Recognition of an RNA-binding domain protein by a nanobody

The target was a protein from Heliobacteriaceae, annotated as containing the RNA-binding domain of ribosome-associated protein quality control protein P2.

Target sequence: MVSFLIEMTKGRGKFLEHVAEDMREPLGRLIDQAELCQRSGKVQYSNFLEPFLFEKASQLLQGYSALYFYLDGGYEEAERKRFILYPYEYDKADNNLQWLKGELAKGHGKVKHRDYLGSLLGIGIGREKIGDLKITEKGCAVVVDATLAPYIESHWREVNKYGIEVSAISVGEIPPFLEEGKIRSITVSSLRTDAIIAAVWSLSRSKAAELVQKGLLRVNGRETSRIDFVIEDQDLLSLRGYGRARVQEITGTTKKGRISLKIWQPVEL

Starting nanobody: QVQLVESGGGLVQAEGSLRLSCLVSGDSFYYNQMGWYRQAPGKQREFVARIAGFGSANYADSVRGRFTISKDNSKKTLYLQMGSLQPEDTAVYYCRLLAPGGYWGQGTQVTVSS

Predicted complex (target, then binder):
């Protein structure tokens, strides 16, 4: 609260008054970085952000006439991404990201995403420095802030009592992710959360509404409890107890007036 | 790979209008900044306009009020609506995606006759 009020000058304070409470601190930090970028003349790297921040963050940054930026998470379909801020036009960008490969020494059938992430947090790496973590055949691959990569390589030794061998890799060395999902077509009566959730997870409309109202749905990483919230193209959906999905494409309207979509969903191993 | 394909250039009389399009292939379109640049014969490439998908546009002073940049995210297309064209607007116009790799289109010629 106090830090936002202290920075309520000219455009900063007015912009932040018009964003949701859960956006104010991360966008306030982004404002600070944008201004430091311009004042110092040096490139700035944001923390990894959740997708619900991307639209407002981009709107904010575009308001700086002499600021150049792009959003990058280390690969095309990244969920968690950082902004790279330049005070000048750039021909090439260094996103300050490093892919790390972690391979388990033996046995891995029970090691889950949360186990890998928990072990990284356990060596003192903040979540905001960690991008997406993907399960691979022999372990995992993860995107991190590049300045932390040597520390992670040296200190990340175990996951669930299994030894893990960590190495920095280039983009061409990224192992195949385990089946991340498949795309399928669905039709819905509307783009409301209850209708979409029901179709994606094969639930009755009333059951879907119940789950949403209980606060079990996240849209782009943000809890969403309204059954009539409108789902948009490229939205990432997470329903506790059921899984994840992405709206890959809203493709059109059928002869009966329903809306057609392509949905990406992970396939469990 | 990202590819950028400009279209809509041509010959137009002074005070006329023209709309340029830039079709973007690939998935880098959504949140990144995009822009239009131009290069007149014998001159350096100069900034014209820039936009992110959800932000306000920025314009060079020489085109402010006459040109409008916009994006259609569903069509992955960037537009430049050019109005009140003058002979000094004659140039090759380039589409740019501000992303790793520094992607540029091939350019489209705009010629404004008096």

The site combined a helical stretch (target F54 to G63), strands bearing Y68 to D72 and Y86, and loops containing E76 and E89 to N95. Numbering is sequential along each chain and follows no antibody scheme. Nothing was measured: all structures and effects on binding were computed. Each trial altered the best nanobody so far, called the parent sequence.

Trial 1. Together, Y30L and Y31K in CDR1, I51L in CDR2 and L98I in CDR3 were predicted to weaken binding greatly. Binder Y31 had packed against target F54, E55 and L71, and binder L98 against target Y68 and Y90, while the other replaced residues only grazed the target. The variant could not be placed reliably, and no single replacement could be blamed. The parent sequence was kept.

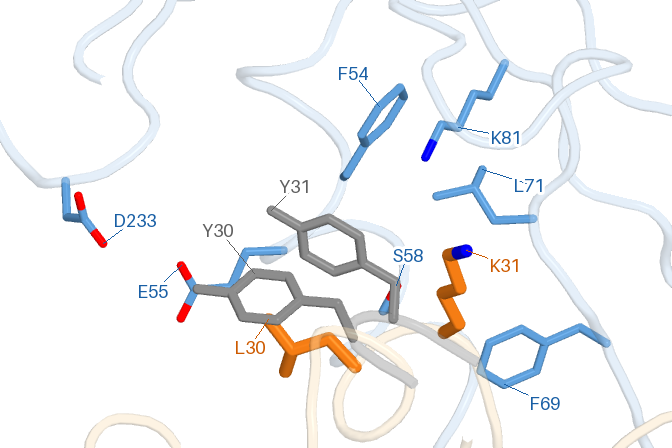
Y31K and Y30L near target F54, E55, L71 and D233, with old side chains gray, new ones orange and target residues blue. Only one of the repeated predictions is pictured each time, with dashes for its possible hydrogen bonds; only those that persist from model to model count as bonds in the text.

Trial 2. S56K, in CDR2, was expected to reduce affinity and was discarded. Lysine kept serine's backbone hydrogen bond to target Q62, and binder P100 gained packing against target D72. The contacts did not explain the decline, although the long, charged side chain found no partner.

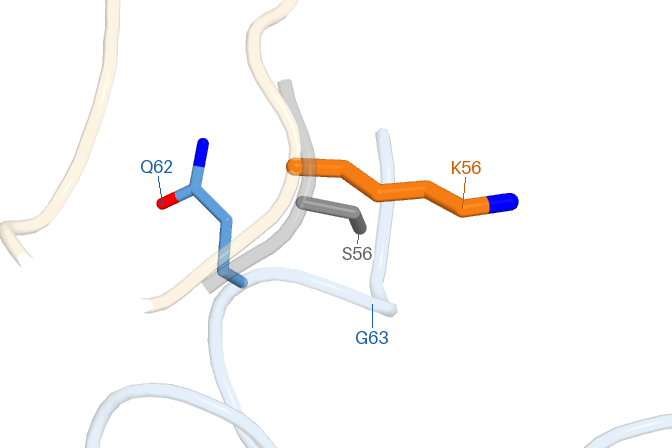
S56K beside target Q62 and G63.

Trial 3. For Q33M, in CDR1, the prediction was much weaker binding. The glutamine had hydrogen-bonded to target Q62 and the backbone of F69, while also packing against F69. Methionine is similar in size but lacks the amide, which probably explains why no dependable binding orientation emerged. Glutamine stayed.

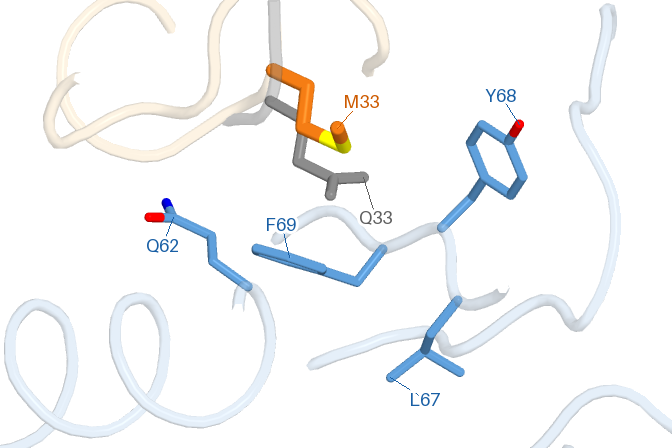
Q33M with target Q62, L67, Y68 and F69.

Trial 4. L98N, in CDR3, was expected to enhance affinity. Leucine's packing against target Y68 and Y90 gave way to a hydrogen bond from asparagine to target Y86. Binder R96 meanwhile lost its salt bridge to target E89 and its bond to the Y90 backbone. A small amide able to pair with a tyrosine apparently outweighed these losses, and the variant became the parent sequence.

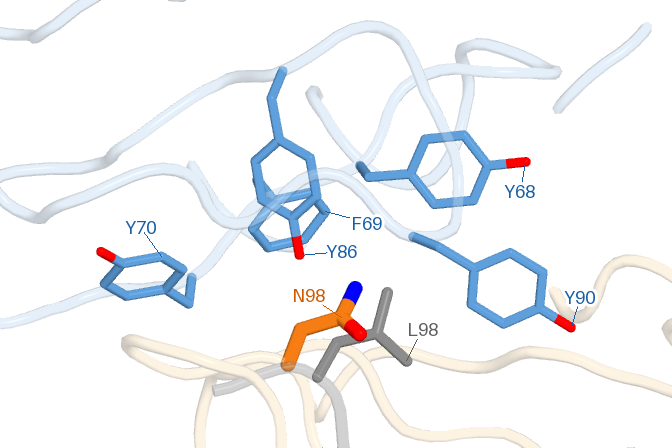
L98N among target Y68, Y70, Y86 and Y90.

Trial 5. Y31E was predicted to weaken binding sharply, and was dropped. The CDR1 tyrosine had rested against target F54, E55 and L71, with its backbone hydrogen-bonded to target S58. With glutamate, the complex became uncertain. The replacement removed a ring from a partly hydrophobic patch and may also have introduced repulsion from target E55.

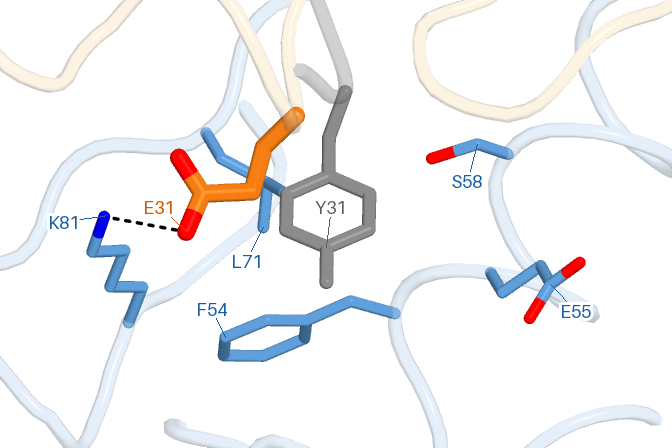
Y31E near target F54, E55, S58 and L71.

Trial 6. A large reduction in affinity was expected from N58S, in CDR2. Asparagine had hydrogen-bonded to target Q62, whereas the shorter serine made no persistent contact. Binder S56 also lost its backbone bond to that glutamine. A new salt bridge between binder R50 and target E89 did not compensate, suggesting that the bonds around Q62 mattered more. Asparagine was retained.

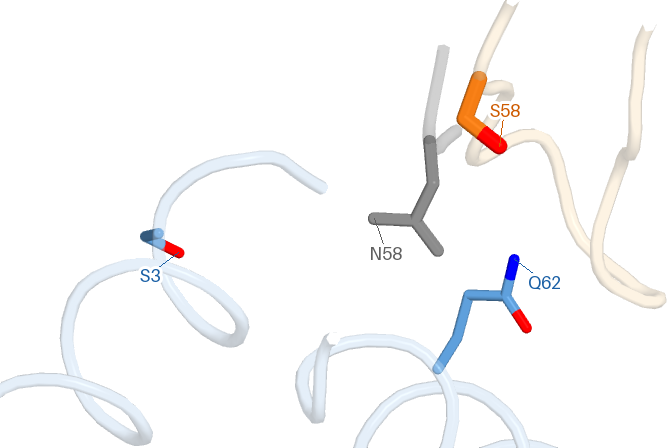
N58S with target S3 and Q62.

Trial 7. Y31N was predicted to weaken binding severely, leaving the parent sequence unchanged. No reliable complex was found once the tyrosine's packing on target F54, E55 and L71 was removed. Because asparagine is neutral, charge repulsion alone could not account for the results at this position. Loss of the broad aromatic surface was the likelier shared cause.

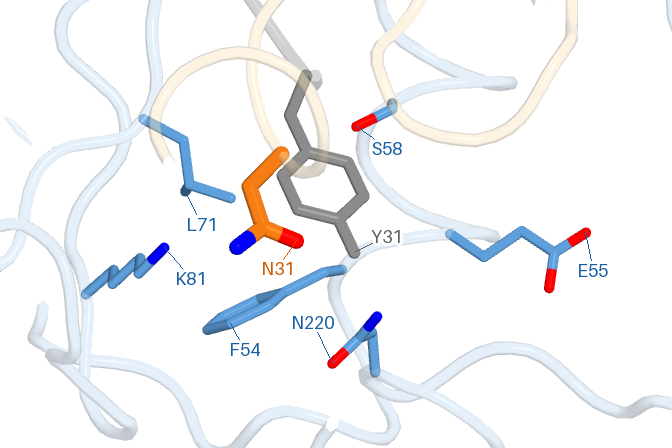
Y31N near target F54, E55, S58 and L71.

Trial 8. G55K, in CDR2, was expected to reduce affinity and was set aside. Glycine had lain at the fringe of target Q59 and Q62, and lysine merely brushed target E55 without forming a salt bridge. Other contacts shifted: binder D27 traded its backbone bond to target E76 for packing, binder R50 left target Y68, and binder S56 and R96 gained contacts with target Q62 and E89, respectively. Adding a side chain may have disturbed the loop's fit.

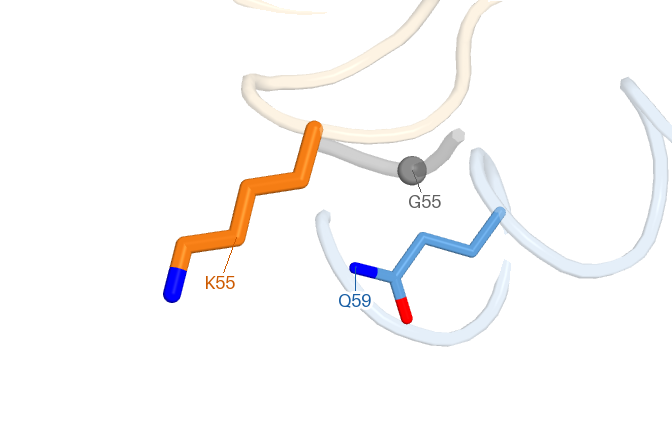
G55K near target Q59, with the old binder superimposed on the new pose.

Trial 9. The combination of Y30F and Y31I in CDR1 with A52L and N58D in CDR2 was predicted to weaken binding substantially. Binder Y30 had packed against target Q234, and binder Y31 against the patch around target F54. Binder A52 and N58 had both engaged target Q62. The variant had no trustworthy placement and was discarded. It altered positions already found sensitive, but the individual effects could not be separated.

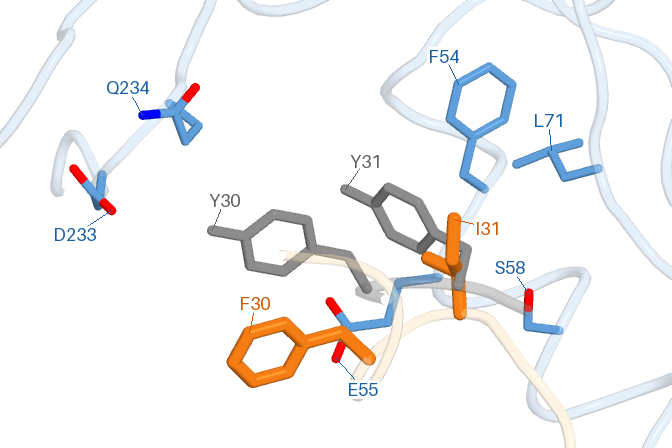
Y31I and Y30F with target F54, E55, L71 and Q234.

Trial 10. With N32F, in CDR1, affinity was expected to fall steeply. Asparagine had packed against target Y70 and L71 and hydrogen-bonded to the L71 backbone. A phenyl ring cannot supply that bond and may have been too bulky beside the strand. The variant's orientation remained uncertain, and asparagine was kept.

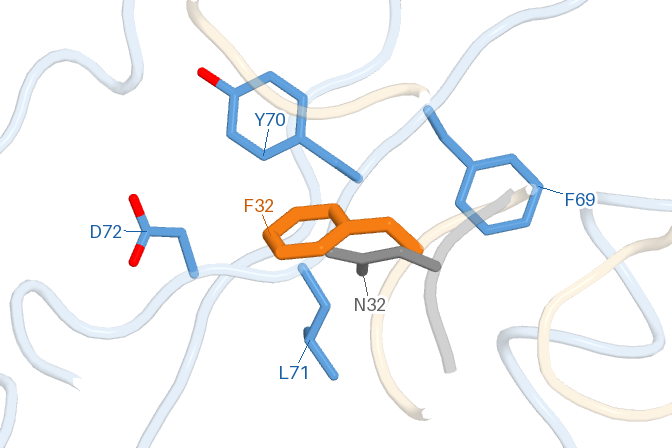
N32F beside target Y70, L71 and D72, with the variant overlaid on the earlier design's pose.

Trial 11. R96Y, in CDR3, was predicted to weaken binding markedly and was not adopted. Arginine had only skirted target Y86 and E89 to D91, and tyrosine scarcely reached target K92. Binder N98 gained a bond to the target F69 backbone, while binder R50 lost its packing on target Y68. These changes hardly explained so large an effect, though positive charge near the acidic loop may have been useful.

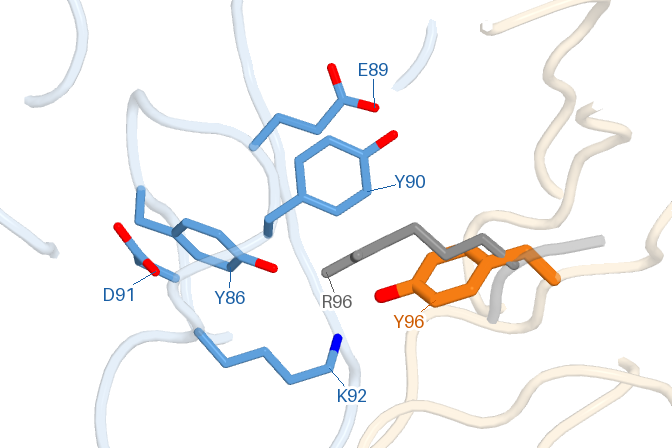
R96Y near target Y86, E89, Y90, D91 and K92.

Trial 12. S56P was predicted to strengthen binding, and gave the next parent sequence. Proline preserved the backbone hydrogen bond to target Q62 and added packing against target F4, Q62 and G63. Serine and lysine had made the same bond, so the advantage probably came from the compact ring's fit, perhaps helped by a stiffer CDR2.

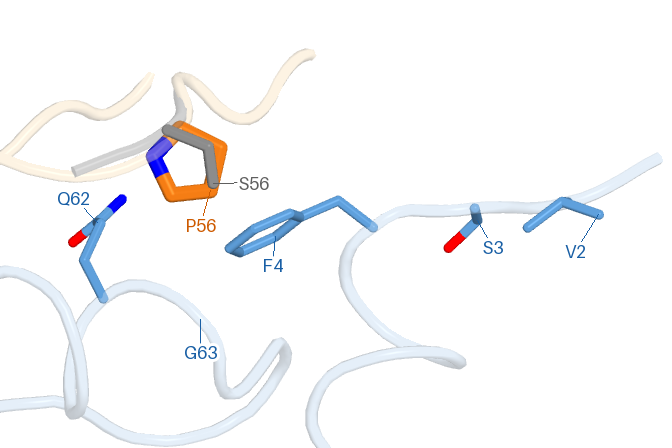
S56P with target F4, Q62 and G63.

Trial 13. G26P and Y31F in CDR1, with R96K and P100L in CDR3, were expected to enhance affinity, and all were carried forward. Binder P26 packed against target E76, which glycine had hardly reached, and binder S28 joined it. Binder D27 lost both its backbone bond to that glutamate and their close approach of like charges. Binder F31 kept the tyrosine's contacts and added packing on target S58, while binder A52 gained target F69. Unlike the arginine before it, binder K96 hydrogen-bonded to the target E89 backbone. Binder L100 extended proline's packing on target Y70 to D94 and N95. The credit belonged to the set, since the replacements arrived together.

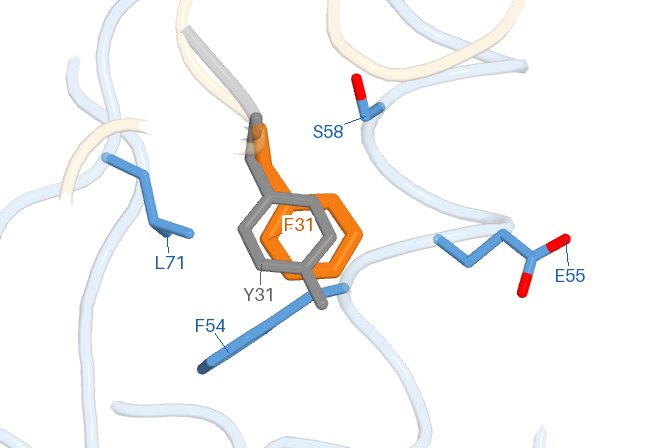
Y31F with target F54, E55, S58 and L71.

Trial 14. L100I was expected to leave affinity essentially unchanged, so leucine stayed. Isoleucine still packed against target Y70 and N95, but no longer D94. The hydrogen bond from binder N98 to target Y86 also disappeared, suggesting that neither lost contact was indispensable in this background.

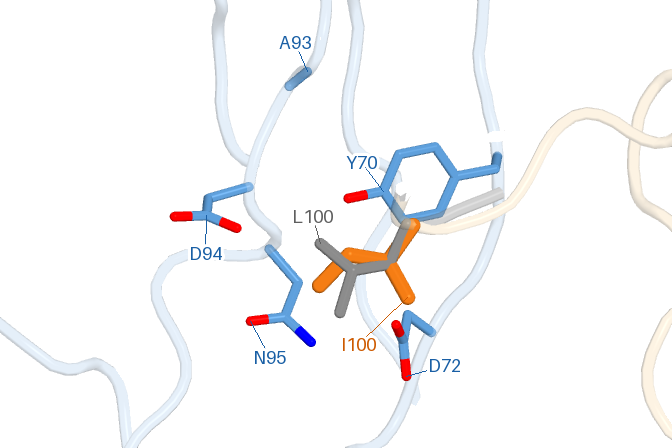
L100I near target Y70, D94 and N95.

Trial 15. Weaker binding was predicted for L100G, which was discarded. Leucine had covered target Y70, D94 and N95, whereas glycine made only glancing contact with target Y70 and A93. The likely cost was lost packing, possibly compounded by a more flexible CDR3.

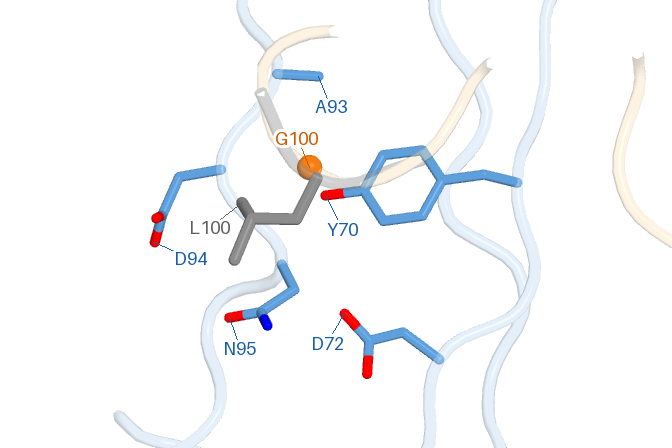
L100G near target Y70, A93, D94 and N95.

Trial 16. Q33Y was expected to reduce affinity greatly, and glutamine again remained. In the parent sequence it hydrogen-bonded to target Q62 and the L67 and F69 backbones, and packed against Y68 and F69. The tyrosine variant could not be positioned with confidence. Like methionine, it probably could not reproduce the amide's paired donor and acceptor.

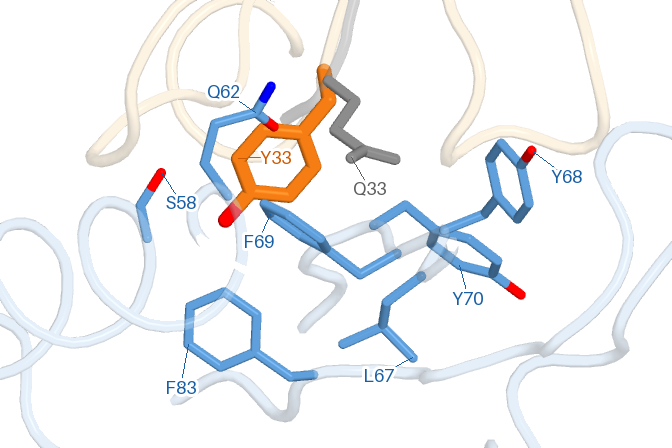
Q33Y near target Q62, L67, Y68 and F69, with the variant overlaid on the earlier design's pose.

Trial 17. L100F made no appreciable difference to predicted binding, and the parent sequence stood. Phenylalanine packed against target Y70, D94 and N95, as leucine had. The position seemed to need hydrophobic bulk more than a particular shape.

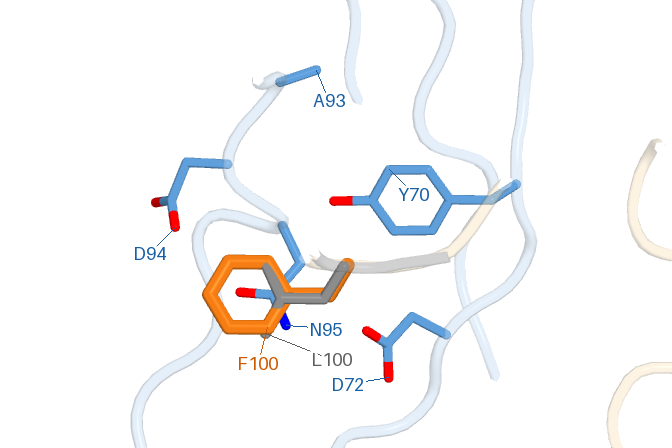
L100F near target Y70, D94 and N95.

The best design came from trial 13 and carried G26P, Y31F, S56P, R96K, L98N and P100L. Its interface was modelled with confidence, and it was predicted to bind far more strongly than the starting nanobody.

Final nanobody: QVQLVESGGGLVQAEGSLRLSCLVSPDSFYFNQMGWYRQAPGKQREFVARIAGFGPANYADSVRGRFTISKDNSKKTLYLQMGSLQPEDTAVYYCKLNALGGYWGQGTQVTVSS

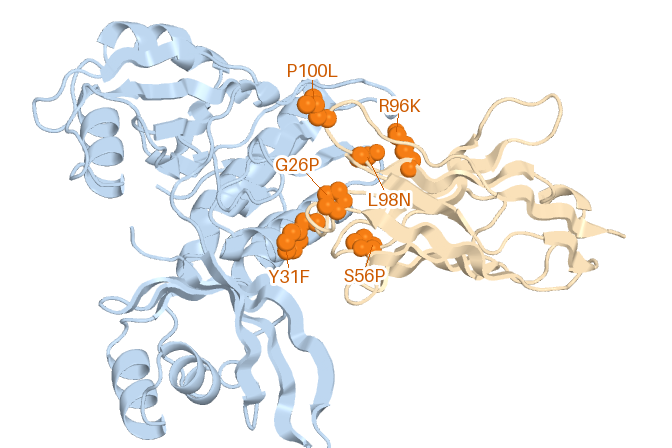
The final complex, with the target pale blue, the binder pale orange and side chains that differ from the start as orange spheres.

The predictions favored an aromatic ring at binder position 31, against target F54, E55 and L71, and amides at binder positions 32, 33 and 58, bonding to the exposed backbone from target L67 to L71 and to Q62. Around this core they favored proline at binder 56, asparagine at 98 near target Y86, and leucine, isoleucine or phenylalanine at 100 over target Y70. A basic residue at binder 96 appeared to suit the region of target E89, which binder Y37 and R50 also engaged in the final model. Proline at binder 26 was supported only as part of a group.

The predictions disfavored replacing the ring at binder 31 with a polar side chain, exchanging the amides at 32 and 33 for hydrophobic or aromatic groups, and shortening 58 to serine. Lysine at binder 55 or 56, tyrosine at 96 and glycine at 100 were also choices to avoid.